Side-chain substitutions in a nanobody against cytochrome c oxidase assembly factor 6

A surface that mixes aromatic rings with lysines and arginines poses two chemical problems at once: a binder must cover the rings while accommodating the positive charges beside them. The site on cytochrome c oxidase assembly factor 6 from Tremellales was of this kind, mostly helical, with an adjoining loop. All structures and effects described here were computed, and none was measured.

The target sequence was: MFGLFSSSSSSPPPTTSTNPPNKAERQACWDSRDTYFTCLTDNGVRLAGEEGKGVCEKEKEVYSRNCGKSWIDYFNKRRALELRQKATFDAASKQRDENPANVGR

The starting nanobody was: QVQLQESGGGLVQAGGSLRLSCAASGTIFSINFMGWYRQAPGKERELVAGIFSDGGTIYADSVKSRFTISRDNAKNTVYLQMNSLKPEDTAVYYCAADNVDDPSKQYWGQGTQVTVSS

Structure prediction before any mutation:
């Protein structure tokens, strides 16, 4: 009766259609990507693949099932770069708040 | 709305080369990925290669050392250079454009036939 039925997960099957994946199948890839990345962030993991034993294992499995490997490699790399850029942006924004005359580009 | 126009397909002997082109027009700022899928008769459509707005590229393992994707930003055109072609590469090749952060933004070209004879 609790959310257990929802936790038994209706993970979508592998994409096998003769046409481009429909909206639901693409949504599954992007949703599972975001769920895994949220799990990594919540556990203080900066780089996908460095989470250690047992951390985000289920989320990683669903992500790997719903997205192809080459997409996964790209999204993981993009996350790492975005996190690095965000840290740089936050530092610059704090500097601008202390010096309002310094307008960033 | 994004429109995609493919060109460059045809018949080629095994070991040969072809270059596919895909020109994008319309609201192209709404997409961050362009690439190529292919579908052989009786097979599922599969990703071949793609390039992202940040310059990142992806390739299917079966084509990684033989195919190269590139982009001319001035022309909003993506190219797929296909070398060392094999009969297994025979398929209709579709240009695709996506926003990978918005699944409602997906666009397809009409397809171009590539046929590799042995």
């Amino acid at each position: 009766m609790f959310g257990l039925f929802s936790s038994s997960s209706s993970s979508p099957p592998p994409t096998t259609s003769t046409n481009p994946p429909n909206k639901a199948e693409r949504q599954a890839c992007w949703d599972s990507r975001d769920t895994y990345f949220t799990c990594l962030t919540d556990n203080g993991v900066r780089l996908a693949g460095e989470e250690g034993k047992g951390v985000c294992e289920k989320e990683k499995e669903v992500y790997s099932r719903n997205c192809g490997k080459s997409w996964i490699d790209y999204f993981n790399k993009r996350r790492a770069l975005e996190l690095r850029q965000k840290a740089t942006f936050d530092a610059a924004s704090k500097q601008r708040d202390e010096n309002p005359a310094n307008v960033g580009r | 709305q994004v429109q995609l126009q493919e060109s460059g397909g045809g018949l080629v002997q095994a070991g040969g080369s072809l270059r596919l082109s895909c020109a994008a027009s319309g609201t192209i700022f709404s997409i961050n990925f362009m690439g190529w899928y292919r579908q052989a008769p009786g097979k599922e459509r599969e990703l071949v290669a793609g390039i992202f707005s940040d310059g990142g590229t992806i390739y299917a393992d079966s084509v990684k050392s033989r195919f190269t994707i590139s982009r001319d930003n001035a022309k909003n055109t993506v190219y797929l250079q296909m070398n060392s072609l094999k009969p297994e590469d025979t398929a209709v090749y579709y240009c695709a454009a996506d926003n990978v952060d918005d699944p409602s933004k997906q666009y397809w070209g009409q397809g171009t036939q590539v046929t590799v004879s042995s």

Residues were numbered sequentially along each chain, without an antibody numbering scheme. Each candidate carried substitutions in the binder and was compared with the incumbent, the best design up to that point.

The first candidate, D98R/Q106T, changed two CDR3 residues that met target R26, D98 through a salt bridge and Q106 through packing. The model suggested much lower affinity than before. No reliable pose emerged; charge reversal and a shorter side chain at 106 may each have contributed.

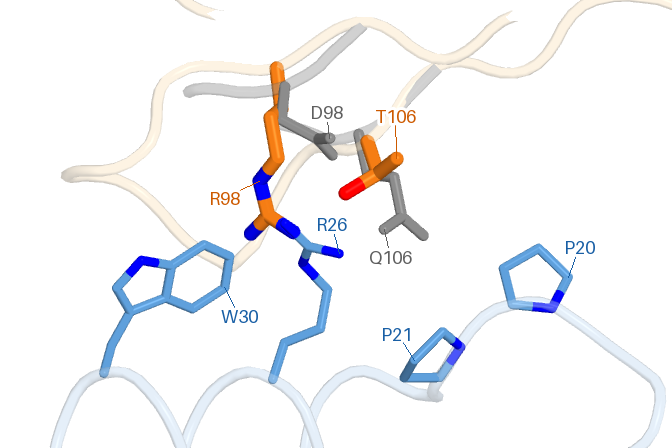
D98R/Q106T overlaid on the incumbent's pose near target P20, P21, R26 and W30, with old side chains gray, new ones orange and target residues blue. Each close-up shows one of several predicted models, with close polar atoms joined by dashes; the text goes by what most predictions agree on, which may be fewer bonds.

D98R/S104Q again replaced the salt-bridging aspartate, together with a CDR3 serine that grazed target K23. Our calculations indicated that it strongly disfavored complex formation. The binder could not be placed with confidence. The shared D98R was a plausible cause in this background, although it had not been tested alone.

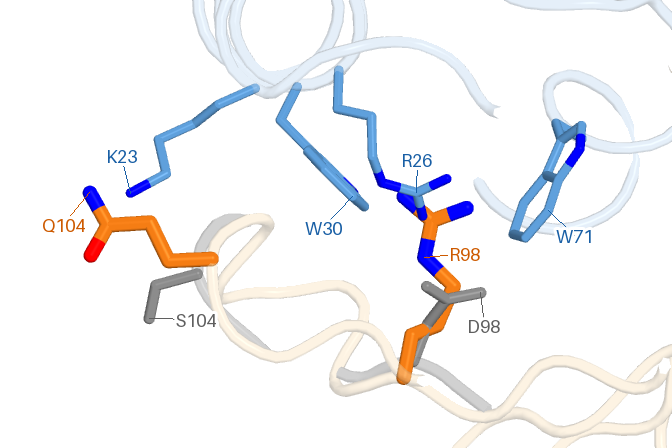
D98R/S104Q overlaid on the incumbent's pose near target K23, R26, W30 and W71.

F33I/I58R altered a CDR1 phenylalanine resting on target W71 and a CDR2 isoleucine touching target S70 and W71. Binding was expected to decrease sharply. The pose was uncertain, perhaps because both substitutions disturbed the nonpolar cover over the same tryptophan.

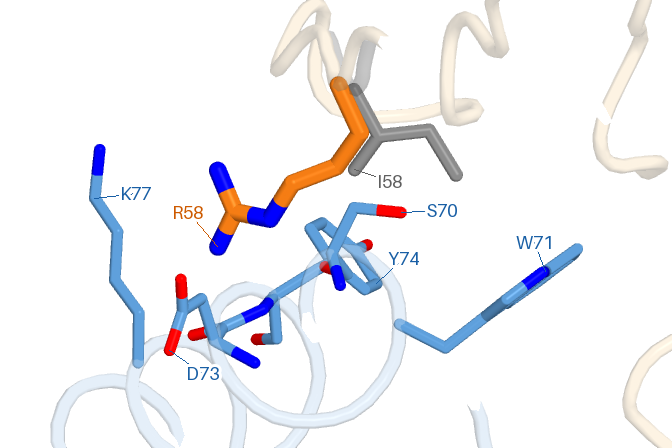
I58R overlaid on the incumbent's pose near target S70, W71, Y74 and K77.

F33Q/S104G exchanged the ring against target W71 for an amide and removed the serine side chain near target K23. Its affinity was estimated to be far below the incumbent's. No dependable pose was found. Glutamine offers less flat, nonpolar surface than phenylalanine, and glycine may have loosened CDR3.

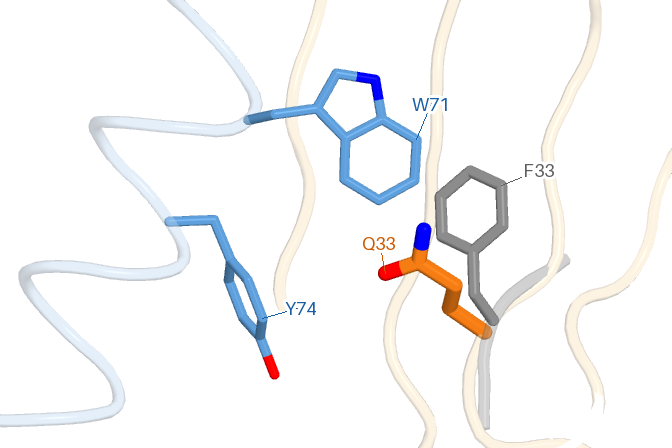
F33Q overlaid on the incumbent's pose near target W71 and Y74.

F52W/P103Q enlarged a CDR2 ring lying against target W71 and Y74 and replaced a CDR3 proline touching target Q27. The pair was expected to weaken the complex greatly. With no trustworthy pose, crowding by the indole and a poor fit for glutamine both remained conjectures.

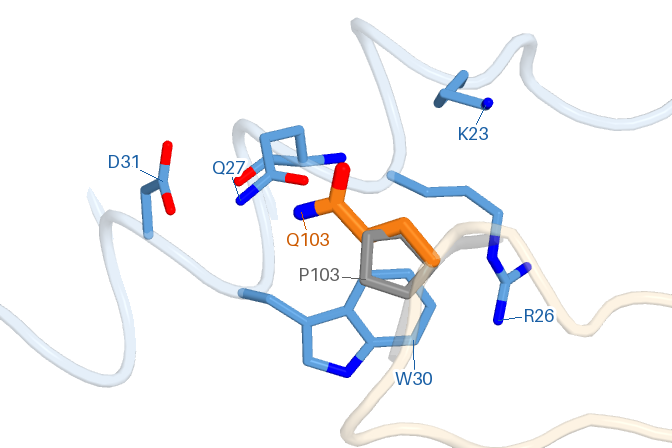
P103Q overlaid on the incumbent's pose near target K23, R26, Q27 and W30.

I58V/S104L trimmed the isoleucine against target S70 and W71 and added nonpolar bulk near target K23. Predicted affinity was much lower afterwards. The placement was unresolved, leaving no contacts to explain the loss.

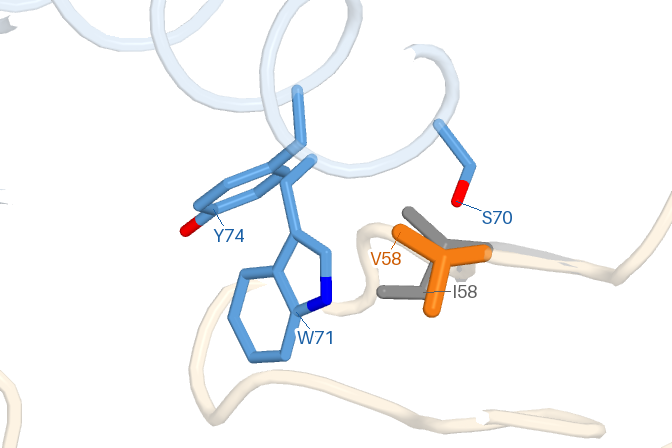
I58V overlaid on the incumbent's pose near target S70, W71 and Y74.

S53P/P103F changed a CDR2 serine with no consistent target contact and the proline against target Q27. The model suggested higher affinity, and this candidate became the incumbent. In a shifted pose, P53 packed against target Y74, while F103 lay against target K23, R26, Q27 and W30 and made a backbone hydrogen bond to R26. Binder D54 traded its hydrogen bond to target Y74 for a salt bridge with K77. Binder Y37 and F52 gained contacts with target P20 and S70, respectively, while I58 left target W71 and V100 stopped packing on W30. The broad phenyl ring probably suited the indole and the long aliphatic stems of the basic residues, but P53 may have shared the credit.

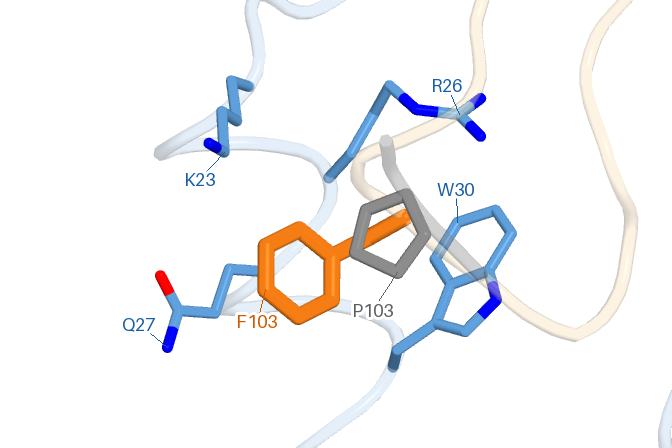
P103F beside target K23, R26, Q27 and W30.

D98R/Q106T was then applied to the new incumbent, where D98 touched target W71 and R26, retaining its salt bridge, and Q106 still met R26. Our calculations indicated that complex formation was strongly disfavored. Again no credible pose appeared, possibly because two contacts with that arginine were disturbed together.

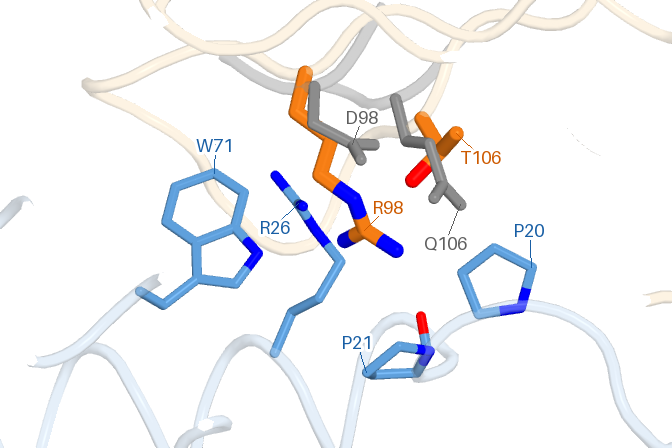
D98R/Q106T overlaid on the incumbent's pose near target P20, P21, R26 and W71.

D54S/D101G removed two carboxylates: D54 packed against target Y74 and paired with K77, and D101 in CDR3 paired with target R78. Binding was expected to fall far below the incumbent's. The model settled on no pose, plausibly because two neighboring positive charges had lost their partners.

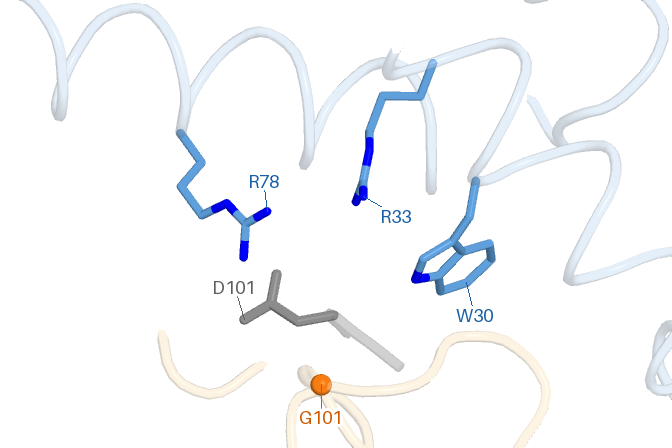
D101G overlaid on the incumbent's pose near target W30, R33 and R78.

D98R/S104Q was also revisited, replacing the aspartate against target R26 and W71 and the serine skimming target K23. Its affinity was estimated to be much lower than the incumbent's. The pose shifted, with R98 close to the like charge of target R26 and Q104 still only brushing K23. Binder N99 and D102 lost their backbone hydrogen bonds to target R26, and Q106 lost its packing there. In this particular arrangement, repulsion may have dislodged the loop.

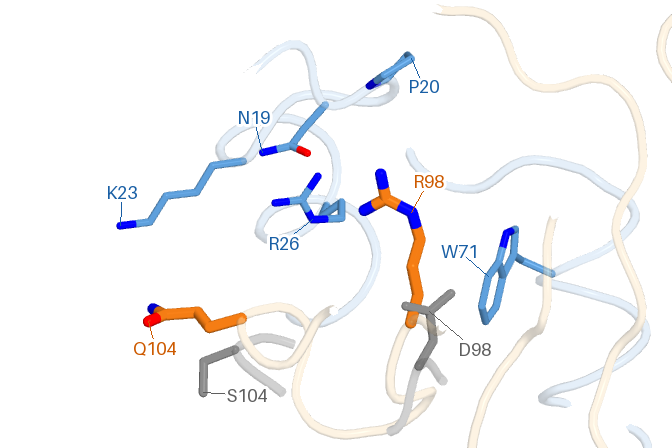
D98R/S104Q beside target N19, P20, K23, R26 and W71.

F33A/D102S removed the ring against target W71 and changed a CDR3 aspartate that made a backbone hydrogen bond to target R26. A much weaker complex was expected. No firm pose was obtained. Since serine can retain backbone bonding, the lost ring seemed the likelier cause, though every replacement of F33 had come with a second change.

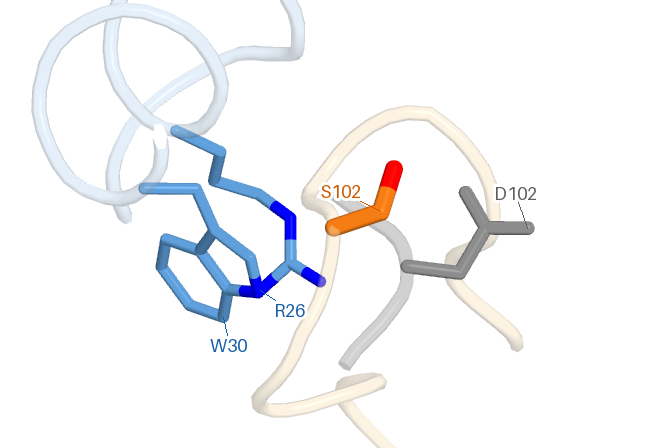
D102S overlaid on the incumbent's pose near target R26 and W30.

P53E/S104G replaced the proline against target Y74 and the serine at the edge of target K23. Afterwards, the computed affinity was far lower. The binder's position was indeterminate; both substitutions allow more backbone freedom, which may have unsettled their loops.

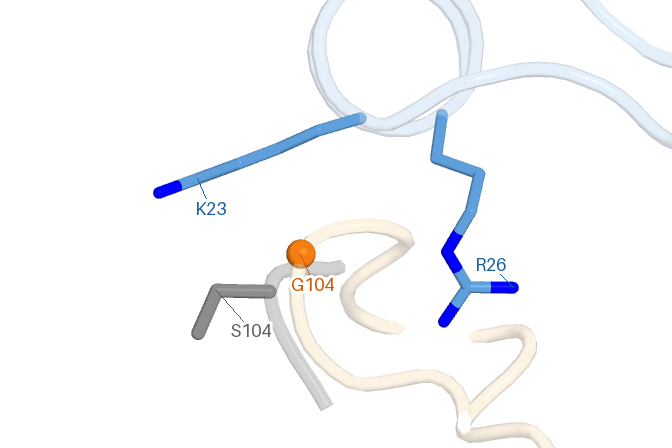
S104G overlaid on the incumbent's pose near target K23 and R26.

F103L/S104P changed the ring spanning target K23, R26, Q27 and W30, along with the adjacent serine near K23. The model suggested a large drop in affinity. It gave no convincing pose. Leucine may have covered the patch poorly, or proline may have distorted CDR3.

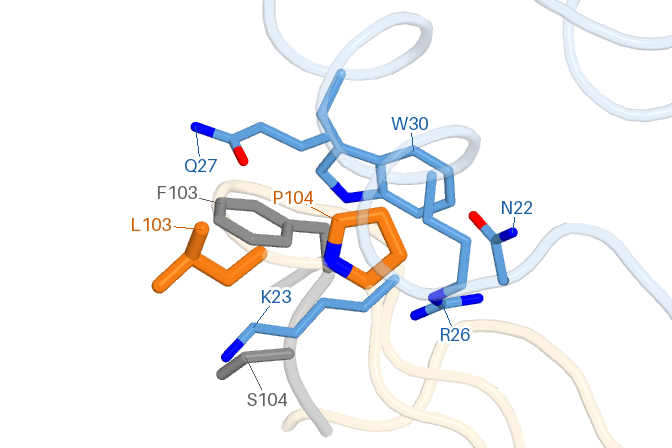
F103L/S104P overlaid on the incumbent's pose near target K23, R26, Q27 and W30.

D54I/F103S replaced the aspartate against target Y74 and K77 and the same broadly contacting phenylalanine. Our calculations indicated that it greatly disfavored the complex. I54 had no persistent contact, and S103 reached only target Q27 and W30. Binder D98 left target W71, and N99 and D102 lost their backbone bonds to target R26. Losing both an ion pair and a broad packing surface probably accounted for the decline.

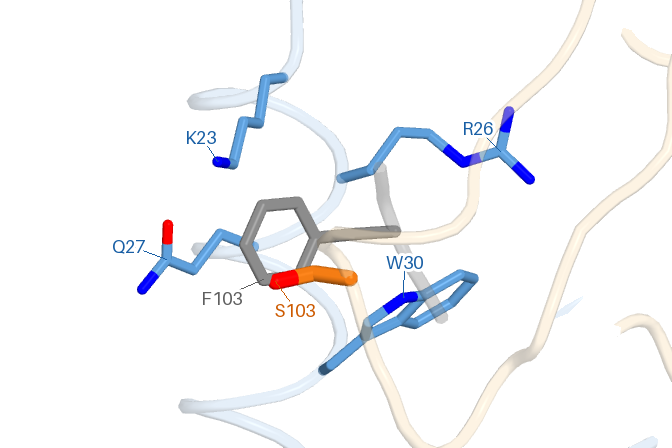
F103S beside target K23, R26, Q27 and W30.

S30Q/I58E changed a CDR1 serine lacking any regular target contact and the isoleucine that now touched only target S70. Binding was expected to increase, and both substitutions were carried forward. Q30 made no lasting contact, E58 packed against target S70, and binder D102 lost its backbone bond to target R26. These contacts did not explain the gain, although a carboxylate might suit a polar neighbor on a basic surface.

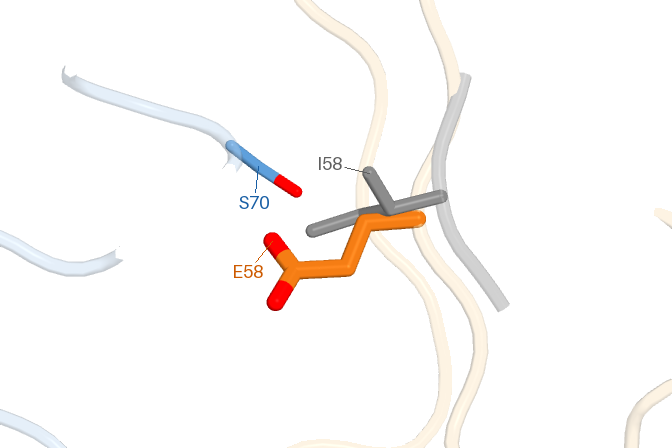
I58E beside target S70.

I31L/D98R altered a CDR1 isoleucine without a stable target contact and the aspartate packed against target R26 and W71. Its affinity was estimated to be higher than the incumbent's, which it replaced. L31 made no steady contact either, while R98 lay against target P21 and W71. Binder E46 gained packing on target T18, and N99 lost its backbone bond to target R26. Arginine apparently found a placement that avoided the like charge and used its long side chain for packing. Whether L31 or the inherited substitutions permitted this could not be determined.

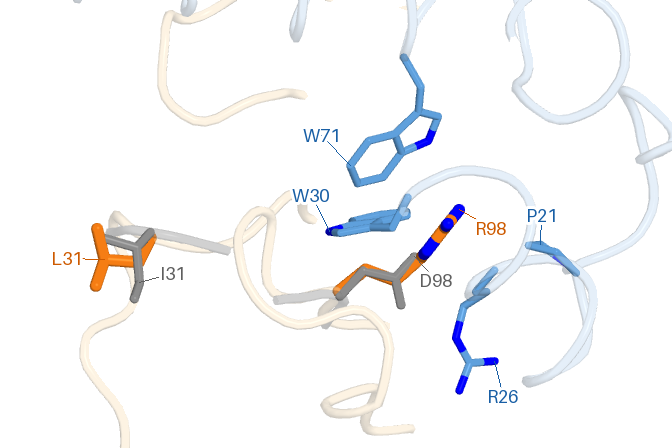
I31L/D98R beside target P21, R26, W30 and W71.

The best design overall carried S30Q/I31L/S53P/I58E/D98R/P103F. It had a confidently modelled interface and was predicted to bind far better than the starting nanobody.

Its sequence was: QVQLQESGGGLVQAGGSLRLSCAASGTIFQLNFMGWYRQAPGKERELVAGIFPDGGTEYADSVKSRFTISRDNAKNTVYLQMNSLKPEDTAVYYCAARNVDDFSKQYWGQGTQVTVSS

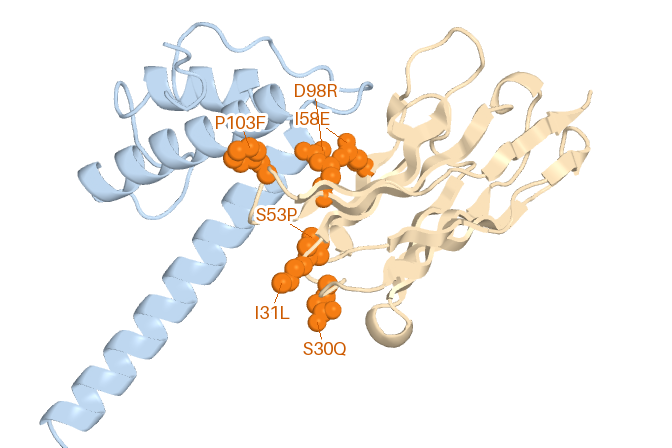
The final complex, with the target pale blue, the binder pale orange and side chains differing from the start as orange spheres.

The predictions favored nonpolar cover over target W71 and Y74, supplied by binder F33, F52, P53 and V100, and a broad ring at binder position 103 across target K23, R26, Q27 and W30. They favored carboxylates at binder positions 54 and 101, facing target K77 and R78, and accommodated E58, which hydrogen-bonded to target S70 in the final model. Binder Q106 supported target R26, while framework residues Y37, E44 to L47 and W108 held the target loop from T18 to P20.

Because substitutions came in pairs, the cautions were provisional. The predictions argued against removing the rings at binder positions 33 and 103 or the carboxylates at 54 and 101, and every candidate that changed binder S104 fared much worse. Arginine at binder position 98 depended on context: it accompanied a predicted gain when packed against target P21 and W71, and a large predicted loss when its charge sat beside target R26.